The target was a family 9 glycosyl transferase, possibly a single domain of it.

Target sequence: MLLIAPWCKKLINGKENPKNYPWWPELISLIDEPIIQVGVAGELQLVPDFRQNLSIAELTKLLSISRTWISCDSFFQHLAWDVGKPGIVLWSVSDPKIFGHPENTNLLKDRSCLAPNQFLWWEQTEHDKEKFVRPEQVIPHLR

Starting antibody Fv, numbered sequentially along VH and VL: VH: EVQLVESGGGLVQPGGSLRLSCAASGYDSSQRNFHWVRQAPGKGLEWVARVNDEYGKTSYNQKFKGRFTLSVDNSKNTAYLQMNSLRAEDTAVYYCARTMLLWWGQGTLVTVSS VL: DIQMTQSPSSLSASVGDRVTITCRSSQSISDGDFYILFHWYQQKPGKAPKLLIYTAADLESGVPSRFSGSGSGTDFTLTISSLQPEDFATYFCSQSTKSGRTFGQGTKVEIK

Here is the predicted structure of the unmutated complex.
């Protein structure tokens, strides 16, 4: 089975987190295996099996039994790295050379998409769906 | 449910070597990274190194790079910390840990003294 | 290397007191989600440390609700709203980035 952690933390100002991947429905439609979504209560549900507010121990167990995972640049990809389970990270404005782990498949559309200051608050950066790889570019890495 | 047991601590002279072991149990088979953290008597915590045995990747606190070597024996679910060229300031309790330092062993004492 | 500086190094307090411990990192440990790489640990004498709070504000399973964490940028706070006898311990802040983990020097909380 495949895990997805599709959403980054909600921004304080209520704006869309610029790291949130915008084509989850299209990507999910191309996946032929069972998917479990993990996240917190109140996040948009994308698949029937949504596990909310799991503890670190529960997330670790799910990671351990999963085939692989897909996430945005969030807490989840750092937990997975610490557990030793590689997966796919969908990057946009944050720099995988700074925040990513080389064990993962780090999919960044282009380095020109990166925010000019990587240590400022994301509330200042607008969401732009054109800064993400398309689902067709993700699928070859799931095989 | 994860249990970590350190061993191999003891008294060693300056310039000597020692190998510490951390045996893990209650672990599911896909979680294979280990951390070593040390604490000198009456002092704070100091991270030493991490290994992910599935990918052979190690990360060391730069302070110890070149003197300490972390390795894993997958068949025994056991990590090793090889410590060389030991100094008095390496005297500490050495802890093994996993998963964001959620699970810790009991620690093993290393004393470096003439 | 990211250095973590705790304040105070020790304090004395009575049961029922509100206790506040601060930790400052030498550089931002955020990737826009401020708290993702910052943690608090409790250590009692003769025992291994125990994770209390991860990602700056999230309580680990089984940790009493009198513990809370907050922070932004480089400044982080651990609060015990009503100190209990079992809370006498040393508390450590920690960061974890791809360059490694560092801990604060610790804050010892003692009974008055």
């Amino acid at each position: 089975m495949l895990l997805i952690a599709p959403w980054c933390k909600k921004l304080i100002n209520g704006k869309e987190n610029p790291k949130n991947y915008p084509w989850w429905p299209e990507l999910i439609s191309l996946i032929d295996e069972p998917i479990i979504q993990v996240g917190v209560a109140g996040e948009l549900q994308l698949v029937p099996d949504f596990r909310q507010n799991l503890s670190i121990a529960e997330l670790t167990k799910l990671l351990s039994i999963s085939r692989t995972w897909i996430s945005c640049d969030s807490f989840f990809q750092h937990l997975a790295w610490d557990v030793g389970k590689p997966g796919i990270v969908l990057w946009s404005v944050s720099d995988p050379k700074i925040f990513g782990h080389p064990e993962n498949t780090n999919l960044l559309k282009d380095r020109s998409c990166l925010a000019p200051n990587q240590f400022l608050w994301w509330e200042q950066t607008e969401h732009d769906k054109e800064k993400f790889v398309r689902p067709e570019q993700v699928i070859p890495h799931l095989r | 449910e994860v249990q970590l047991v350190e061993s191999g601590g003891g008294l060693v002279q300056p310039g000597g070597s020692l190998r510490l072991s951390c045996a893990a149990s209650g672990y599911d088979s896909s979680q294979r990274n280990f951390h070593w953290v040390r604490q000198a008597p009456g002092k704070g915590l100091e991270w030493v190194a991490r290994v992910n045995d599935e990918y052979g990747k190690t990360s060391y606190n730069q302070k110890f790079k070149g003197r300490f070597t972390l390795s894993v024996d997958n068949s025994k679910n056991t990590a090793y910390l090889q410590m060389n060229s030991l100094r008095a300031e390496d005297t500490a309790v050495y802890y093994c840990a996993r998963t964001m330092l959620l699970w810790w062993g009991q620690g093993t004492l290393v004393t470096v003294s003439s | 290397d990211i250095q973590m500086t705790q304040s105070p190094s020790s304090l004395s307090a009575s049961v029922g007191d509100r206790v506040t411990i601060t930790c400052r990192s030498s550089q931002s440990i955020s990737d826009g989600d401020f708290y993702i790489l910052f943690h608090w640990y409790q250590q009692k004498p003769g025992k291994a440390p125990k994770l209390l709070i991860y990602t700056a504000a999230d309580l680990e399973s089984g940790v009493p609700s009198r513990f809370s964490g907050s922070g932004s940028g480089t400044d982080f706070t651990l609060t015990i709203s009503s100190l209990q006898p079992e809370d006498f311990a040393t508390y450590f802040c920690s960061q974890s980035t791809k360059s490694g983990r560092t801990f604060g020097q610790g804050t010892k909380v003692e009974i008055k």

Every structure and effect on binding described here came from computation, not from an experiment.

Trial 1 combined VH Q31D, VH L102I and VL D31E. VH Q31 had packed on target V83, and VH L102 on target I56 and A57. VL D31 had a salt bridge to target K19, backbone hydrogen bonds with K19 and W122, and contact with F99, but lay near the like-charged D73. The variant ranked worse, so the start remained the incumbent. It could not be placed reliably on the target, leaving the cause unresolved.

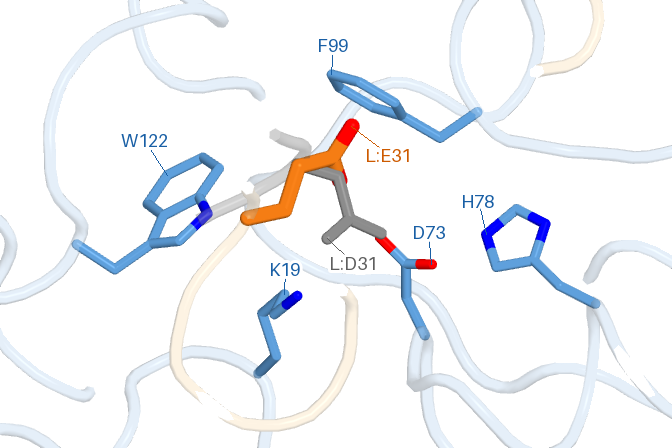
VL D31E, laid onto the earlier pose, near target K19, D73 and W122, with the old side chain gray, the new one orange and target residues blue. Only one of the repeated predictions is pictured each time, with dashes for its possible hydrogen bonds; the description keeps to bonds found in a majority of the models.

Trial 2 made only VL D31N, at the aspartate between target K19 and D73. Predicted binding was improved, and this became the incumbent. The asparagine kept contact with target F99 and W122 but gave up K19. Removing a negative charge near D73 probably outweighed the lost salt bridge.

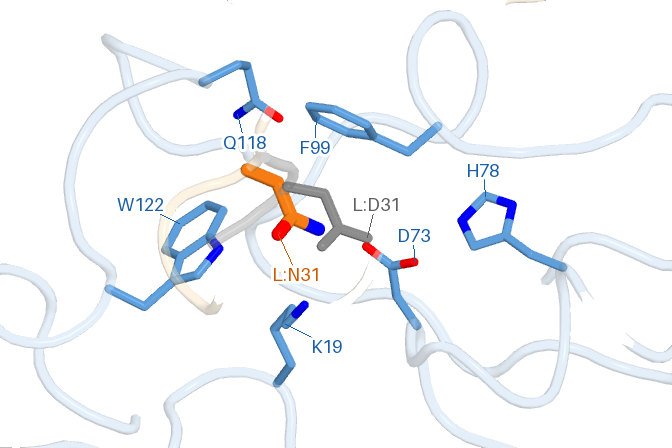
VL D31N near target K19, D73, F99 and W122.

Trial 3 made VL I36M, S99G and G100Y. VL I36 had rested on target H78, while the other two, in CDR-L3, had no steady contact. The result was a better predicted binder, and all three were kept. VL M36 packed on target F75, VL G99 grazed W81, and VL Y100 made no lasting contact. Flexible methionine may suit the aromatic surface, though its share was not isolated.

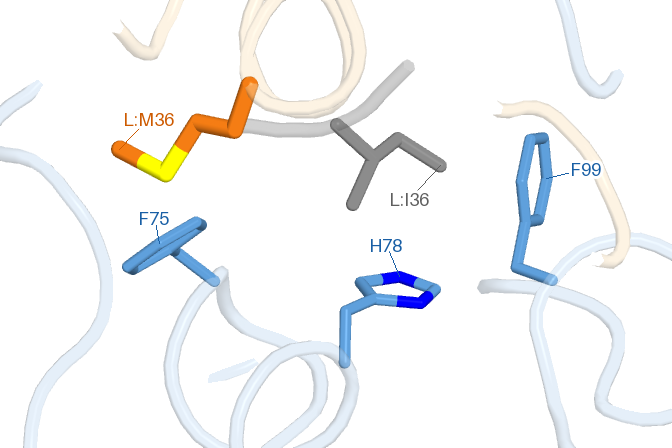
VL I36M near target F75, H78 and F99.

Trial 4 paired VH S29F, at a CDR-H1 position with no steady contact, with VH T99V, where the CDR-H3 threonine had packed on target T60. The pair was predicted to be helpful and joined the incumbent. Both new residues packed on T60, and the valine also reached target V83. More nonpolar surface against these helices was the likely benefit.

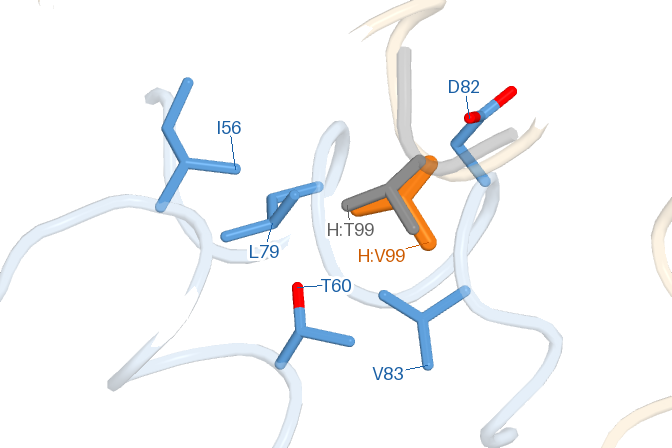
VH T99V near target T60, L79 and V83.

Trial 5 tried VH V99S, VL Y54F and VL S61A. The old residues had touched target T60 and V83, I56 and F75, and (faintly) S55, respectively. Predicted binding was sharply reduced, and the changes were dropped. VL F54 kept its partners and VL A61 had none, while VH S99 lost V83. A small polar residue probably filled that nonpolar site poorly, though the other changes may have contributed.

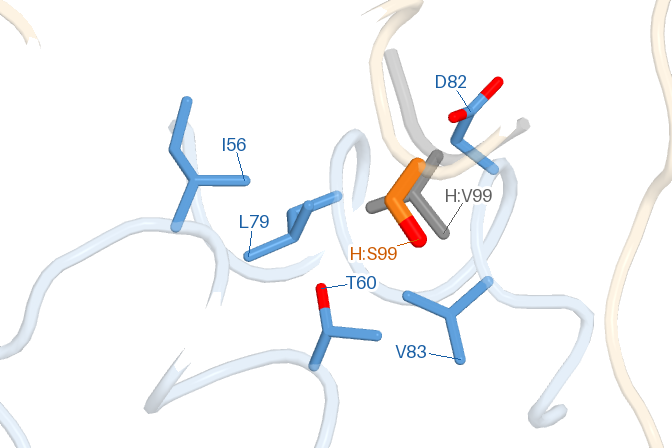
VH V99S near target T60, L79 and V83.

Trial 6 made VH Q31T, VL Y35L and VL G99L. The glutamine had lain along target V83, G84 and K85, the tyrosine against K9, and the glycine just within reach of W81 and H101. This set ranked worse and was discarded. VL L99 packed on W81 and H101, but VH T31 only brushed V83 and VL L35 lost K9. The shorter side chains may have cost more than the added packing returned.

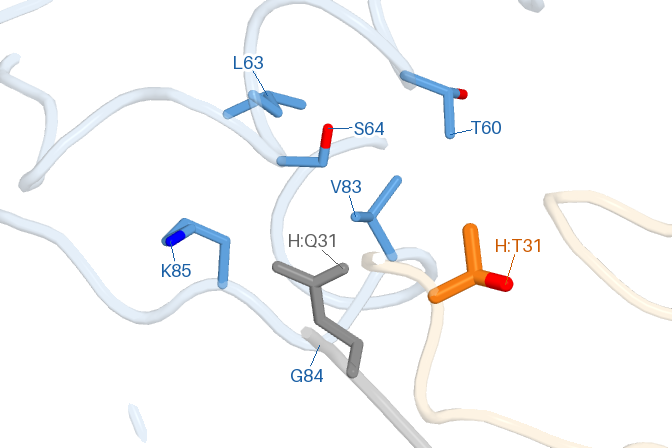
VH Q31T near target V83, G84 and K85.

Trial 7 revisited VH L102I, on target I56 and A57, with VL G32P, where glycine had skimmed target L120 and W121. It gave a poorer predicted binder and was set aside. The isoleucine kept both partners and the proline packed on W121, but VL Y35 lost target K9. Proline may have constrained CDR-L1 unfavorably.

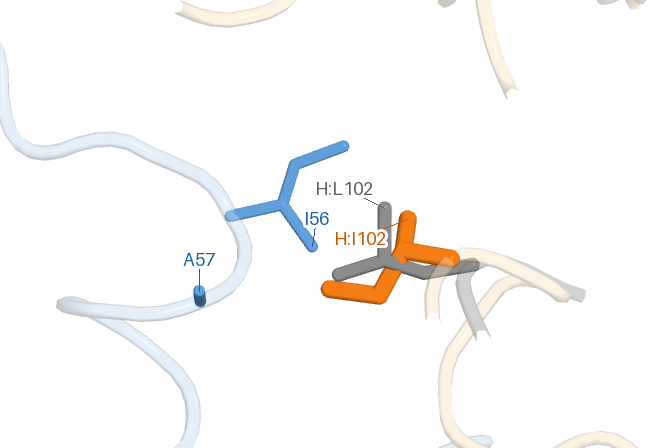
VH L102I beside target I56 and A57.

Trial 8 combined VL L37V and S61E, at residues that had packed on target H78 and grazed S55, respectively. The variant was predicted to bind worse, and the incumbent stood. Both new residues kept those partners, so the contacts did not explain the decline.

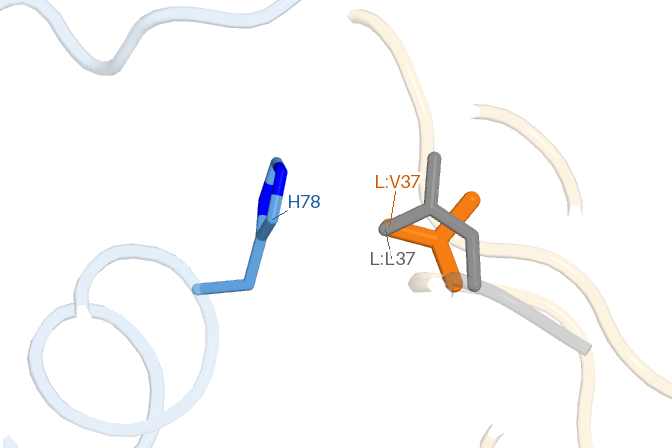
VL L37V beside target H78.

Trial 9 made VH Q31L, VH M100R and VL Y35N. VH M100 had packed on target F75, L79 and D82, with a backbone hydrogen bond to D82. The glutamine had touched target V83 to K85, and the tyrosine K9. The variant ranked far worse and was rejected. The pose shifted: VH R100 lay on target I56 and V83, VH L31 on S64 and V83, and VL N35 lost contact, while VH H35 lost its bond to D82. A charge in methionine's largely hydrophobic site was a plausible cause.

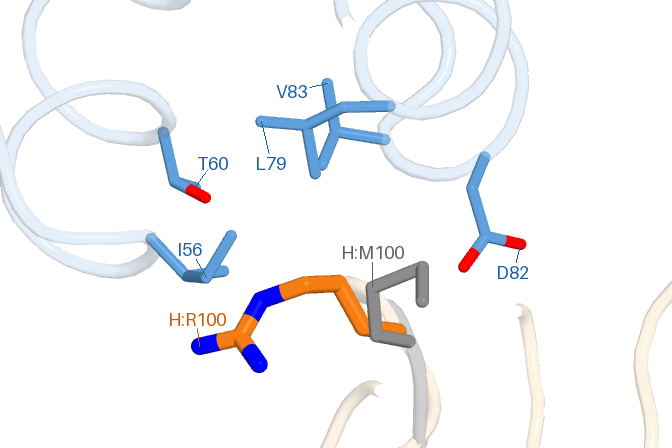
VH M100R near target I56, L79, D82 and V83, with the old binder laid onto the new pose.

Trial 10 introduced VL G32R, Y54E and T55M. The glycine had lightly touched target L120 and W121, the framework tyrosine had covered I56 and F75, and the threonine had met F75. Together they were predicted to be very harmful, and none was kept. No dependable pose emerged, though a carboxylate would be expected to suit the I56 and F75 surface poorly.

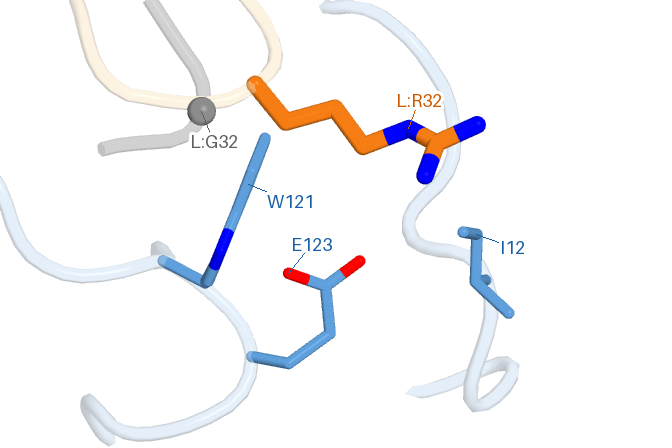
VL G32R near target I12, W121 and E123.

Trial 11 tested VL T97F alone, at a CDR-L3 position without steady contact. Predicted binding was essentially unchanged, so the incumbent stayed. The ring packed on target I98 and F99, but VL S30 and N31 lost hydrogen bonds to the backbone of target F119 and Q118, perhaps cancelling the gain.

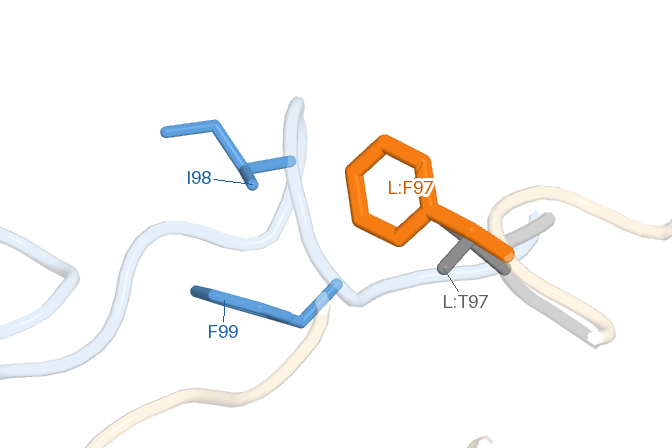
VL T97F beside target I98 and F99.

Trial 12 made VL D33N, T55V and S61N. VL D33 had formed a salt bridge with target K19, hydrogen-bonded to W122 and packed on F99 and W122, close to the like-charged D73. The other two had touched target F75 and, faintly, S55. The variant ranked worse and was not retained. VL N33 hydrogen-bonded to K19, D73 and W122, VL V55 kept F75, and VL N61 packed on S55. These reasonable contacts left the outcome unexplained, although VL S30 again lost its bond to target F119.

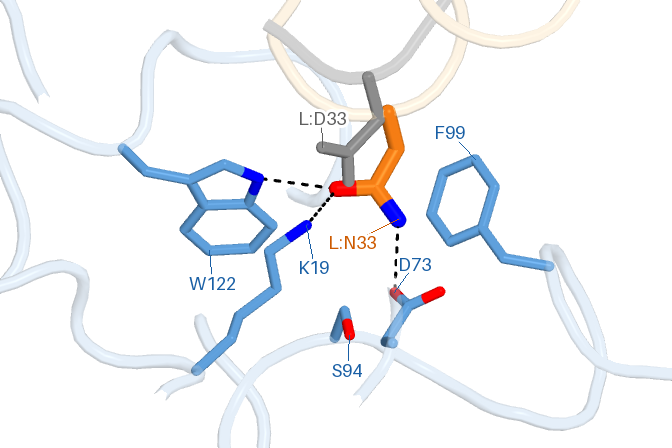
VL D33N near target K19, D73 and W122.

Trial 13 combined VH Q31V, VL D33H and VL T97F. The glutamine had lain on target V83 to K85, the aspartate between K19 and D73, and the threonine had no steady partner. This variant was predicted to bind better and became the incumbent. VL H33 hydrogen-bonded to target D73 and H78, VL F97 packed on I98 and F99, and VH V31 grazed T60 and V83. Since VL T97F alone had been neutral, the histidine's fit beside D73 was a plausible contributor, though unproven.

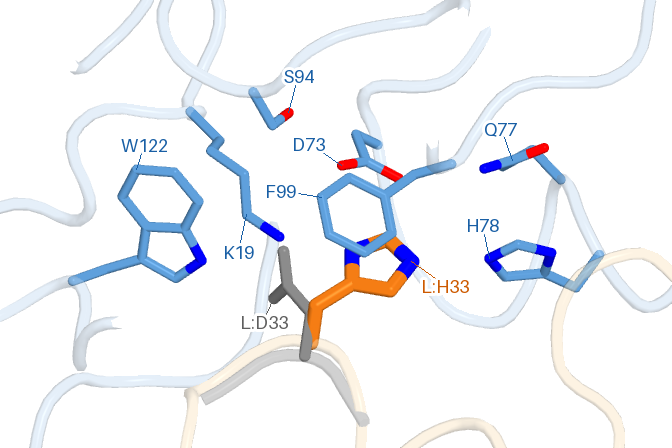
VL D33H near target K19, D73, H78 and F99.

Trial 14 tried VH R50V, VL Y54F and VL F97Y. The arginine had packed on target W81 and formed a salt bridge with D82, the tyrosine had covered I56 and F75, and the phenylalanine I98 and F99. Predicted binding was reduced, leaving the incumbent in place. VL F54 kept its partners, but VH V50 lost contact, VL Y97 lost F99, and VL H33 lost target D73. Removing the arginine from an acidic neighborhood probably contributed.

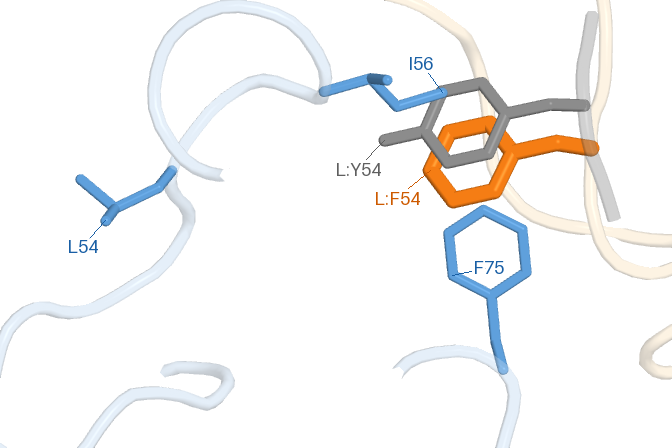
VL Y54F near target L54, I56 and F75.

Trial 15 made VH F29L, VL G32V and VL L37I. The phenylalanine had spanned target T60, K61 and S64, the glycine had skimmed L120 to W122, and the leucine had rested on H78. The outcome was a poorer predicted binder, which was dropped. VL V32 packed on target W121, but VH L29 only brushed S64 and VL I37 lost H78, suggesting that the earlier shapes reached these helices better.

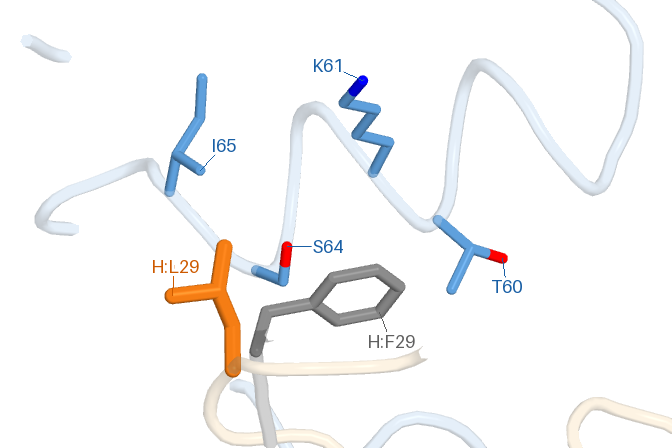
VH F29L near target T60, K61 and S64.

Trial 16 combined VH N33Q, VH F34T and VL R101I. The asparagine had packed on and hydrogen-bonded to target D82, the arginine had a salt bridge to D82, and the phenylalanine had no steady contact. The variant ranked better and became the incumbent. VH Q33 kept D82 and added packing on target W81, while the other two new residues made no lasting contact. VH R50 switched from D82 to target E103. The longer amide and rearranged charges may have compensated for the salt bridges lost at D82.

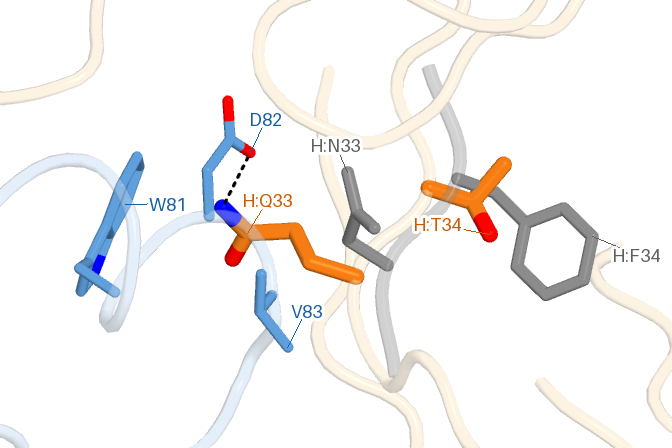
VH N33Q and F34T near target W81, D82 and V83.

That design was the best overall, a far better predicted binder than the start. It carried the changes from trials 2, 3, 4, 13 and 16.

Final sequence: VH: EVQLVESGGGLVQPGGSLRLSCAASGYDFSVRQTHWVRQAPGKGLEWVARVNDEYGKTSYNQKFKGRFTLSVDNSKNTAYLQMNSLRAEDTAVYYCARVMLLWWGQGTLVTVSS VL: DIQMTQSPSSLSASVGDRVTITCRSSQSISNGHFYMLFHWYQQKPGKAPKLLIYTAADLESGVPSRFSGSGSGTDFTLTISSLQPEDFATYFCSQSFKGYITFGQGTKVEIK

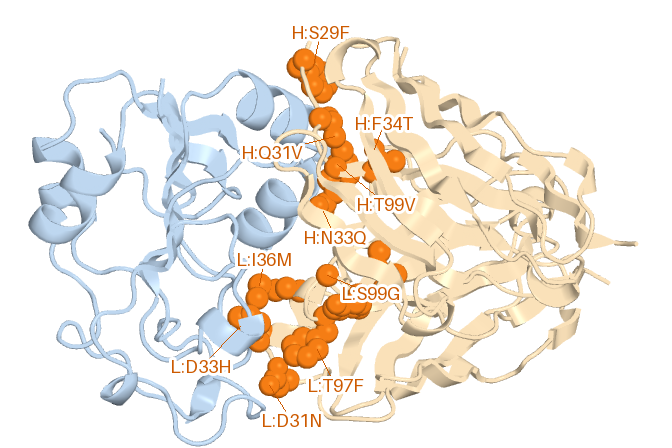
The final complex, with the target pale blue, the binder pale orange and side chains that differ from the start as orange spheres.

Most changes were tested in groups, so these preferences are inferences. The predictions favored hydrophobic packing on target I56, A57, T60, F75, L79 and V83, supplied by VH V99, M100, L102 and W103 and VL M36 and Y54. They also favored an aromatic VH F29 against target K61 and S64, and leucine at VL 37 against H78. Target D82 was served by hydrogen bonds from VH Q33, H35 and the M100 backbone, and target W81 and E103 by VH R50. In CDR-L1, the predictions preferred VL N31 and H33 to the starting aspartates near target D73, with VL Y35 retained against K9. They argued against charged or small polar residues on the hydrophobic patch, and every variant that replaced VL G32 ranked worse.